# Side-chain swaps in a minibinder against an HNH domain-containing protein

The target was an HNH domain-containing protein from Pseudomonadota.

Target sequence: MPTAIQRHRHQAFQTQSQRCFYCGAPMWETDPSKFAAHFRLSIAEAGHFRCTAEHLVARKDGGKNIGANISAACLFCNRTRHRAANALPSEQFQKKVRQRLKQGKWHPPHILLALHMGISNRPSEE

Starting binder sequence: SELERRRRRAADLAMRLIRRVQAAAAASSGSSSSGFGWSSYGEDDDSSSSPTDRGVRTIYKLYRKLAETNDDERKLELYRRIIKMLSRLLQ

Predicted complex (target, then binder):
Amino acid sequence: MPTAIQRHRHQAFQTQSQRCFYCGAPMWETDPSKFAAHFRLSIAEAGHFRCTAEHLVARKDGGKNIGANISAACLFCNRTRHRAANALPSEQFQKKVRQRLKQGKWHPPHILLALHMGISNRPSEE
Amino acid sequence: SELERRRRRAADLAMRLIRRVQAAAAASSGSSSSGFGWSSYGEDDDSSSSPTDRGVRTIYKLYRKLAETNDDERKLELYRRIIKMLSRLLQ
């Protein structure tokens, strides 16, 4: 039986077009195999892009398990934000992540390129 | 237009070269550990950068610049730089 948090994570995942709230990378929910094959990553590498529930306001700060407070974030971004005892507020963390992505320094360069190629490989207006 | 055709061909060539770089990396590192900078917020790249990593980072940054560029002549210049760098990685 899915928990409320799991339902809210999945709803956010869908609303966010399957992209991480912080880094914008594509994510997967249950089985990394298709994700890994599409982006030409190992299963271990794909693991960092597992979709997780991210509390925008942490529970210790009064954040509730409601849809408005739960976003979908990849495992790497979620884990990185909460590594410090005083995690940055979500908006400040997102800005930091986006700045580091512009520098090519948030994820390893070969991962960034692989993700770009898989995203750009779709038939689009380009 | 001729310029648009050149841009598309350059994009296609760059894509094929990237696939070769990815395949070469997979073959050489079939047991490679997680290579993320996941130990910290944007780890200082002075301590972990190889020439190959710096090259791939530059290629990625050129692709980001492509997404910000609307001028086909500028895009073509960016693709030429990307192709040159990819070719050197494959030597």

All structures and effects on binding were computed by a predictive model, and none was measured.

## Design 1: Tyr63→Phe

Following Tyr63→Phe, predicted binding fell far below that of the starting binder, which served as the reference. In binder helix 2, Tyr63 had rested against target Leu113, His116 and Met117. Phenylalanine lacked only the hydroxyl, yet the variant could not be placed reliably, and the old contacts did not explain so large a loss.

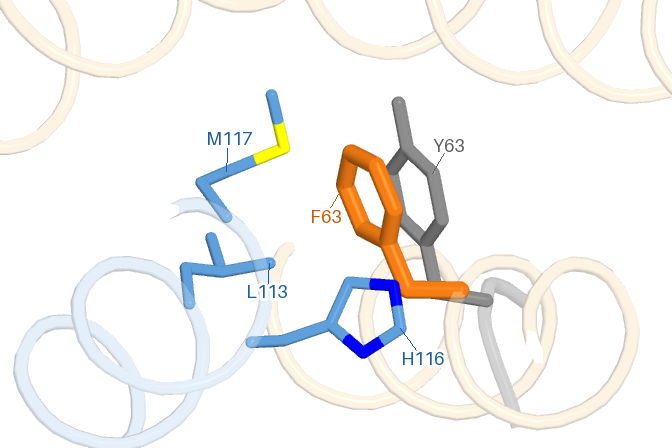
Tyr63→Phe, with the old side chain in gray, the new one in orange, and target Leu113, His116 and Met117 in blue. The close-ups each come from a single predicted structure, whose polar contacts are dashed; the text goes by what most predictions agree on, which may be fewer bonds.

## Design 2: Met15→Glu + Gln22→Leu + Gly35→Met

This variant was predicted to bind more strongly than the reference. In binder helix 1, position 22 left target Arg40 for His110, Leu113 and Ala114, a largely nonpolar patch suited to leucine. Position 15 kept target Met117 but lost Asn121, and Met35 in the binder loop reached target His48. No swap could be credited alone, and all three entered the new reference.

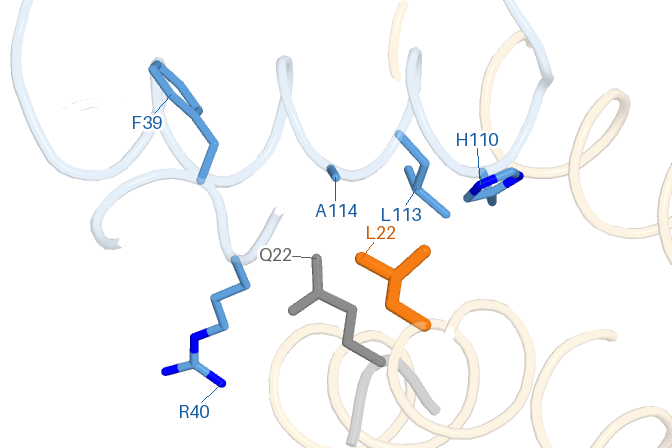
Gln22→Leu with target Arg40, His110, Leu113 and Ala114.

## Design 3: Tyr60→Ala

The Tyr60→Ala swap reduced predicted affinity. The helix 2 tyrosine had lain against target Gly104 and Leu112. With alanine, the binder shifted, and position 60 touched target Leu112 and Leu113 while its backbone hydrogen-bonded to His116. The tyrosine had probably helped set the helix's position.

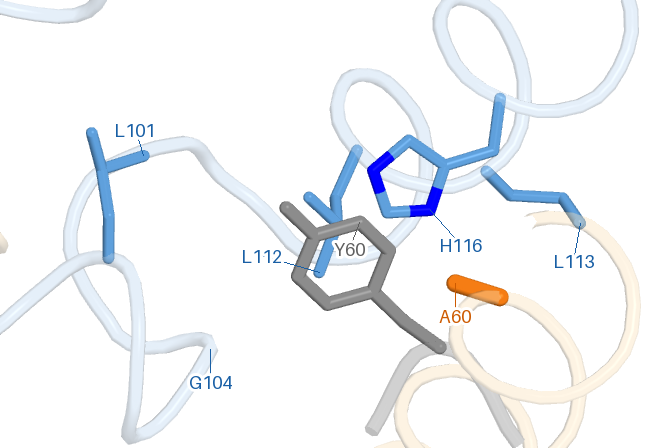
Tyr60→Ala with target Gly104, Leu112, Leu113 and His116.

## Design 4: Gly42→Trp + Glu43→Trp + Asp46→Ser + Ile59→Trp

Modelled binding after these swaps was much weaker, and no dependable complex emerged. In the binder loop, Glu43 had formed a salt bridge with target Arg83, as had Asp46 with target Arg100 and Lys105. Losing these charges may have hurt, as may crowding from tryptophan at loop position 42 or at helix position 59, beside target Leu113.

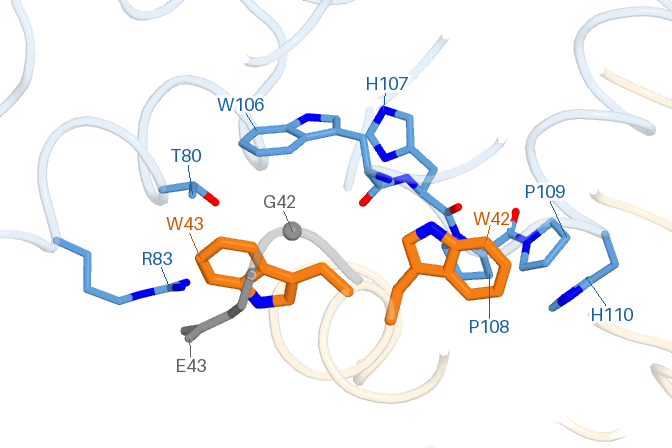
Gly42→Trp + Glu43→Trp laid onto the reference pose, with target Thr80, Arg83 and Trp106.

## Design 5: Leu22→Ile + Asp53→Glu + Arg57→Asn + Ile59→Phe

These swaps gave a large loss in predicted affinity. Arg57 in binder helix 2 had stretched along target Gln103, Gly104 and Lys105, hydrogen-bonding to the Gly104 backbone. The shorter asparagine gave up that packing and bonded to the backbone of target Lys102. Binder Ile22 lost target His110, Glu53 only grazed target Pro109, and Phe59 stayed on target Leu113, so several changes may have contributed.

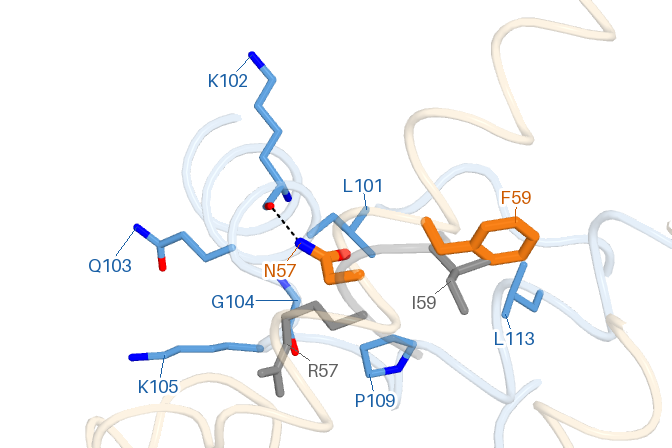
Arg57→Asn + Ile59→Phe with target Lys102, Gly104, Pro109 and Leu113.

## Design 6: Asp44→Asn

When Asp44→Asn was introduced into the reference, predicted binding was essentially unchanged. The loop aspartate had only brushed target Lys96 and Arg100, so its charge probably mattered little in this setting. Asn44 bonded to target Arg100 through its backbone, while binder Tyr41 lost a similar bond. The swap was not kept.

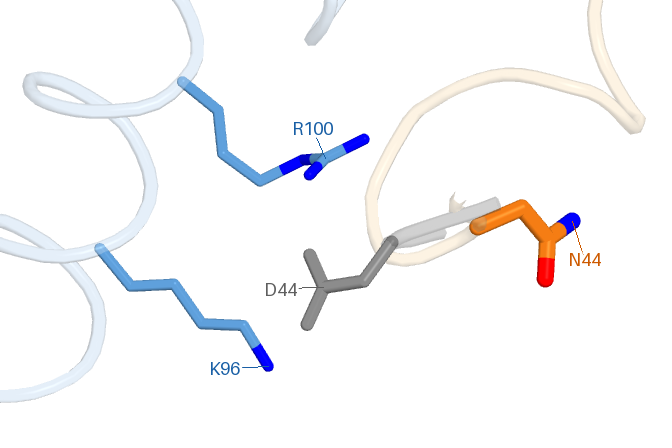
Asp44→Asn with target Lys96 and Arg100.

## Design 7: Arg19→Gln + Ala25→Tyr + Gly42→Asn + Tyr63→Asp

Following these swaps, computed binding was about the same, and the reference stood. Binder Gln19 replaced a like-charge pairing with target Arg40 by a hydrogen bond, Tyr25 stayed on target His110, and Asn42 engaged target Arg100 and Trp106. Position 63 left target His116 and Met117 for Ile119. Gains may have offset losses, but tyrosine at 63 was dispensable in this combination.

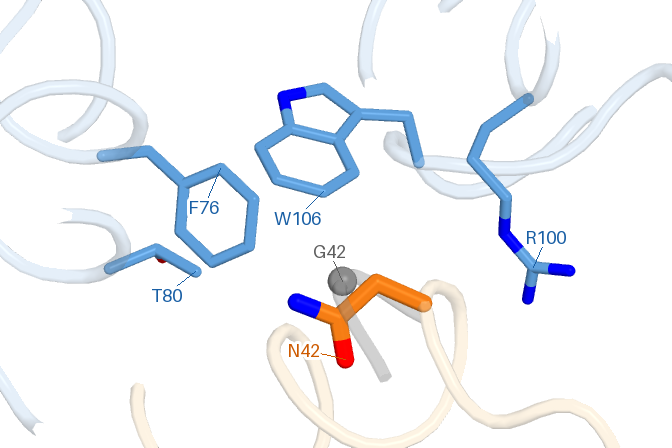
Gly42→Asn with target Phe76, Arg100 and Trp106.

## Design 8: Ala25→Gln

The Ala25→Gln variant was predicted to bind on par with the reference and was not adopted. Both side chains touched target His110 from helix 1, suggesting room for a longer, polar residue but little reward.

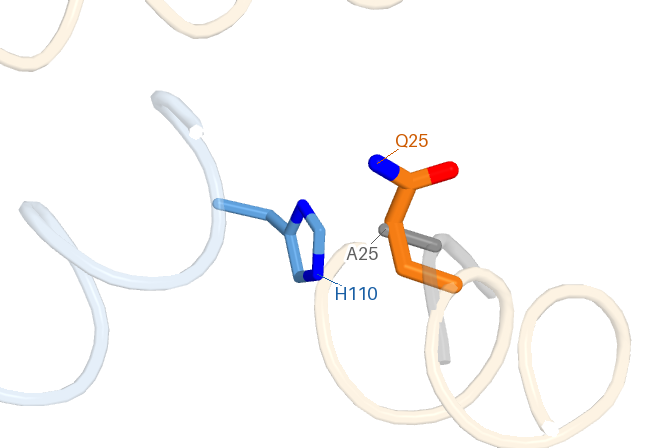
Ala25→Gln with target His110.

## Design 9: Glu43→Arg + Val56→Tyr + Tyr60→Phe

These swaps reduced predicted affinity. Reversing the charge at binder position 43 turned a salt bridge with target Arg83 into a likely repulsion. In helix 2, Tyr56 kept valine's target partners, Pro109, His110 and Leu113, while Phe60 retained target Gly104 and Leu112 and added Leu113. The reversal was the most plausible cause, though it was not isolated.

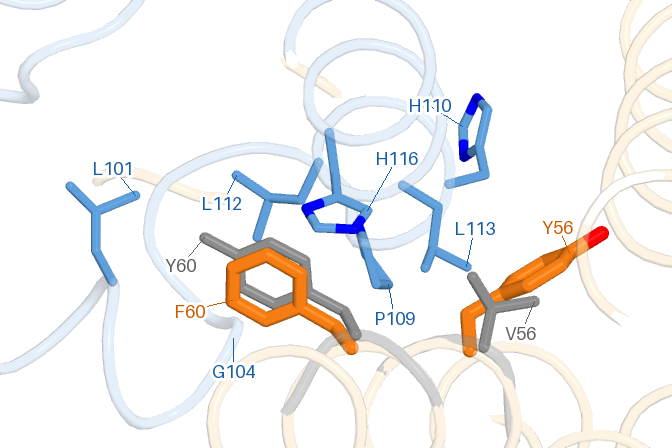
Val56→Tyr + Tyr60→Phe with target Gly104, Pro109, His110, Leu112 and Leu113.

## Design 10: Arg57→His

Predicted binding after Arg57→His was about the same, and arginine was retained. Histidine moved the hydrogen bond from the backbone of target Gly104 to that of Lys102, as asparagine had. Unlike asparagine, it still lay against target Gln103 and Gly104, which suggested that packing mattered more than the bond's partner.

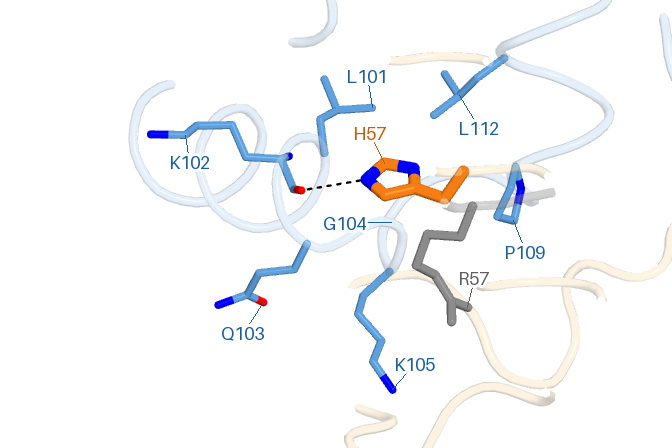
Arg57→His with target Lys102, Gln103, Gly104 and Pro109.

## Design 11: Leu22→Gln

The reversion Leu22→Gln gave parity in predicted affinity. Glutamine gave up leucine's packing on target His110, Leu113 and Ala114, merely skimming Arg40 and Ala114. Leucine stayed in the reference, but the gain in design 2 apparently owed more to binder Glu15, Met35 or both.

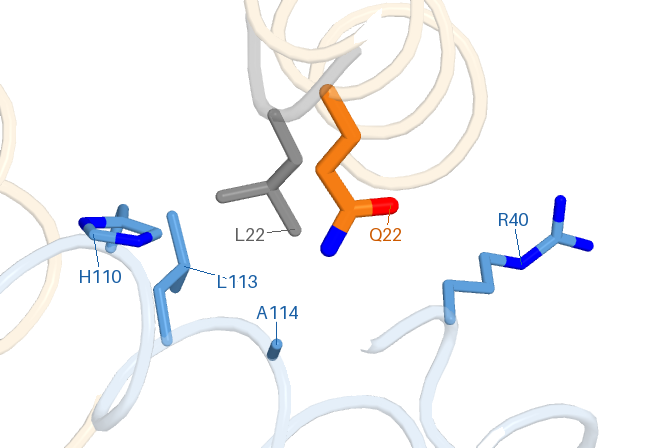
Leu22→Gln with target Arg40, His110, Leu113 and Ala114.

## Design 12: Arg7→Trp + Phe36→Leu + Tyr41→Glu + Asp53→Gln

When these swaps were introduced, predicted binding improved. In the binder loop, Tyr41 had lain along target His107, Pro108 and Pro109, whereas Glu41 met target Thr80 and formed a salt bridge with Lys96. Binder positions 7 and 36 had no lasting contact before or after, and Gln53 loosened from target Pro109. The added charge pairing was a possible cause, and all four swaps passed into the new reference.

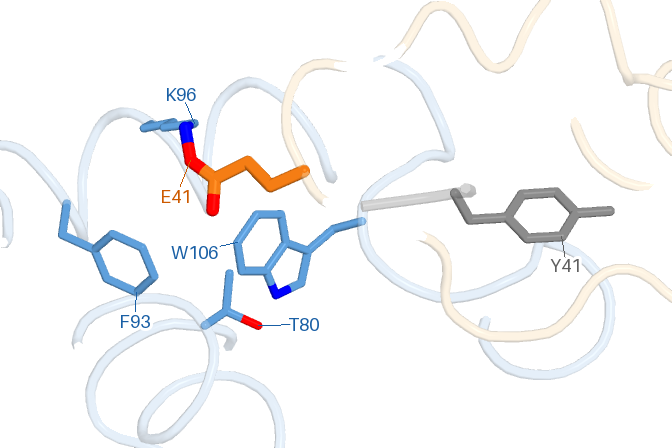
Tyr41→Glu, with the old binder laid onto the new pose, beside target Thr80, Lys96 and Trp106.

## Design 13: Gln53→Met + Arg57→Pro + Tyr63→Trp

Following these helix 2 swaps, predicted binding was greatly reduced. Binder Pro57 kept only target Pro109, losing arginine's hold on Gln103 through Lys105. Lacking a backbone amide hydrogen, proline may also have strained the helix. Binder Met53 gained target His110 and Trp63 lost target Met117, so proline could not be blamed alone.

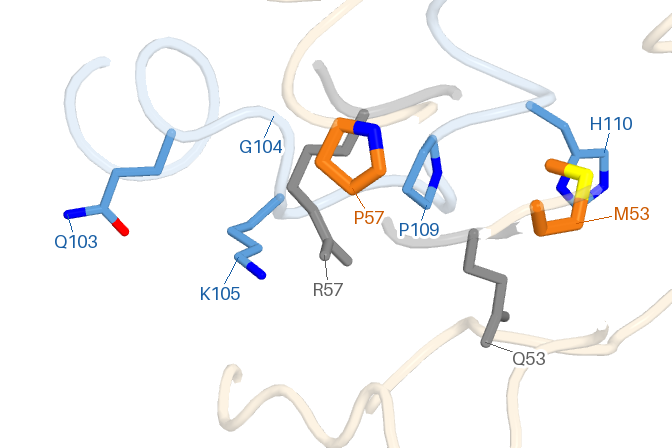
Gln53→Met + Arg57→Pro with target Gly104, Lys105, Pro109 and His110.

## Design 14: Glu15→Pro + Arg19→Tyr + Asp46→Thr + Arg57→Asn

This variant's modelled binding was weaker than the reference's. The binder docked differently: Pro15 met target Gly104 and Pro109, Tyr19 met target Leu101 and Lys102, and Asn57 moved to target Arg40 and Met117. Position 46 lost its salt bridge with target Lys105. A proline within helix 1 may have encouraged the rearrangement.

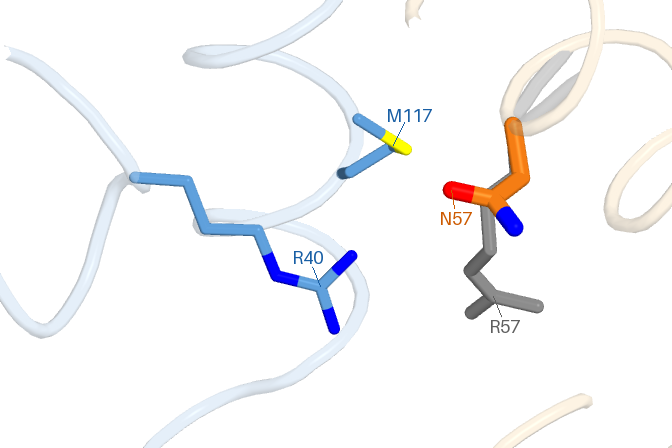
Arg57→Asn, with the old binder laid onto the new pose, beside target Arg40 and Met117.

## Design 15: Glu15→Tyr + Arg19→Phe + Leu22→Phe + Arg64→Gly

These swaps lowered predicted affinity. The new aromatics in binder helix 1 kept broadly similar contacts, and Phe19 removed the like charge beside target Arg40. Binder Gly64, however, lost arginine's packing against target Leu101 and Lys102, and its flexibility may have loosened helix 2.

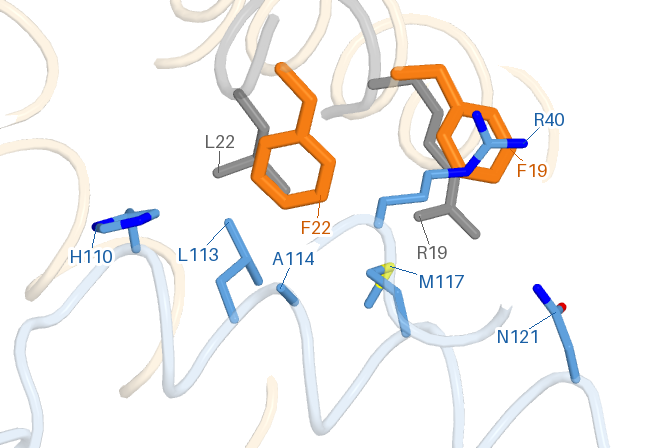
Arg19→Phe + Leu22→Phe with target Arg40, His110, Leu113 and Ala114.

## Design 16: Ile18→Ser

Predicted binding after Ile18→Ser was stronger, and this design became the reference. The smaller helix 1 residue kept target Met117 but lost Leu113, which binder Ile59 also left. Meanwhile, the backbone of binder Gly42 bonded to target Arg100, and Asp44 gained a salt bridge with target Lys105. Less bulk may have let the loop settle against these basic residues.

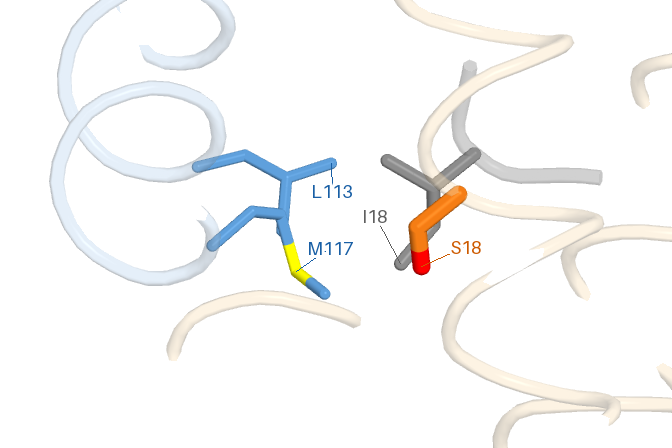
Ile18→Ser with target Leu113 and Met117.

## Design 17: Met35→Tyr + Leu36→Ile + Tyr63→Leu

This combination gave a large loss in predicted affinity. In a different pose, binder Tyr35 nestled among target residues including His48, Phe76 and His107, and Ile36 moved from target Glu45 to His48. Binder Leu63 lost target His116 and Met117. The new loop contacts apparently could not offset that loss or the repositioning.

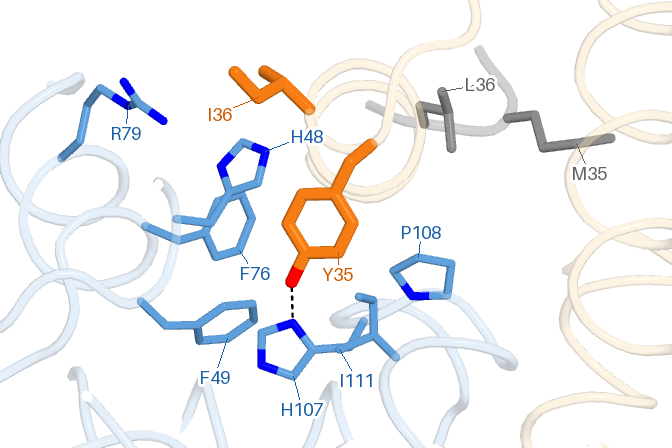
Met35→Tyr + Leu36→Ile, with the old binder laid onto the new pose, beside target His48, Phe76 and His107.

## Design 18: Lys61→Leu

When Lys61→Leu was introduced, expected binding was essentially unchanged, and lysine was retained. Both side chains leaned from helix 2 onto target Gln103 and Gly104, so the contact probably needed no charge.

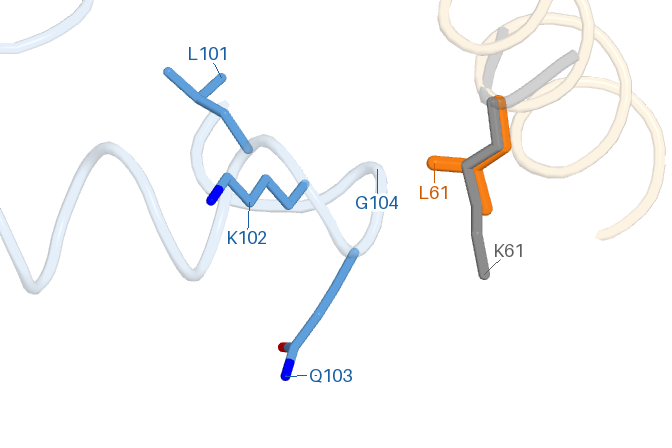
Lys61→Leu with target Gln103 and Gly104.

## Arg7→Trp + Met15→Glu + Ile18→Ser + Gln22→Leu + Gly35→Met + Phe36→Leu + Tyr41→Glu + Asp53→Gln

Design 16, which also carried the swaps of designs 2 and 12, was the best overall. It was predicted to bind far better than the starting binder, with a confidently modelled interface.

Final binder sequence: SELERRWRRAADLAERLSRRVLAAAAASSGSSSSMLGWSSEGEDDDSSSSPTQRGVRTIYKLYRKLAETNDDERKLELYRRIIKMLSRLLQ

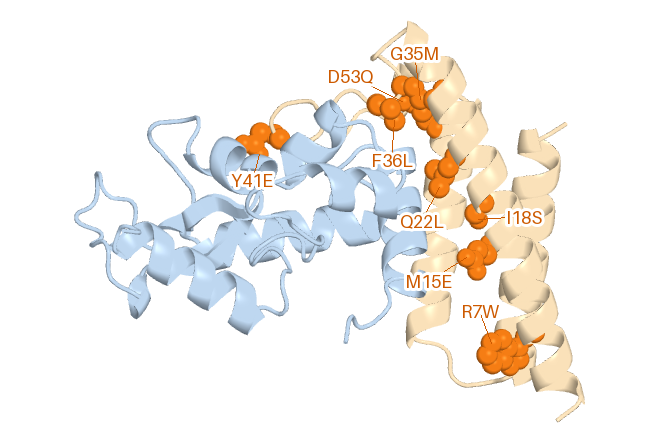
The final complex, with the target in pale blue, the binder in pale orange, and side chains that differ from the start as orange spheres.

## What the predictions favored

The predictions favored an acidic binder loop facing the target's basic residues. In the final model, binder Asp44 paired with target Arg100 and Lys105, Asp46 with target Lys105, and the backbones of Gly42 and Glu43 bonded to target Arg100. Binder Trp38, never swapped, set its large ring among target His48, Phe49, Phe76, Pro108 and Ile111.

In binder helix 2, they favored tyrosines at 60 and 63 against the target helix spanning Leu112 to Met117, and arginine or histidine at 57 over target Gly104. Binder Val56 supplied nonpolar packing nearby. In helix 1, small serine was preferred to isoleucine at 18, while positions 22 and 25, like 61 in helix 2, accepted polar or nonpolar side chains.

The clearest swaps to avoid were Tyr60→Ala and Tyr63→Phe. Combined swaps also argued, less directly, against prolines or glycine in the helices and against removing or reversing the binder's negative charges at 43 and 46.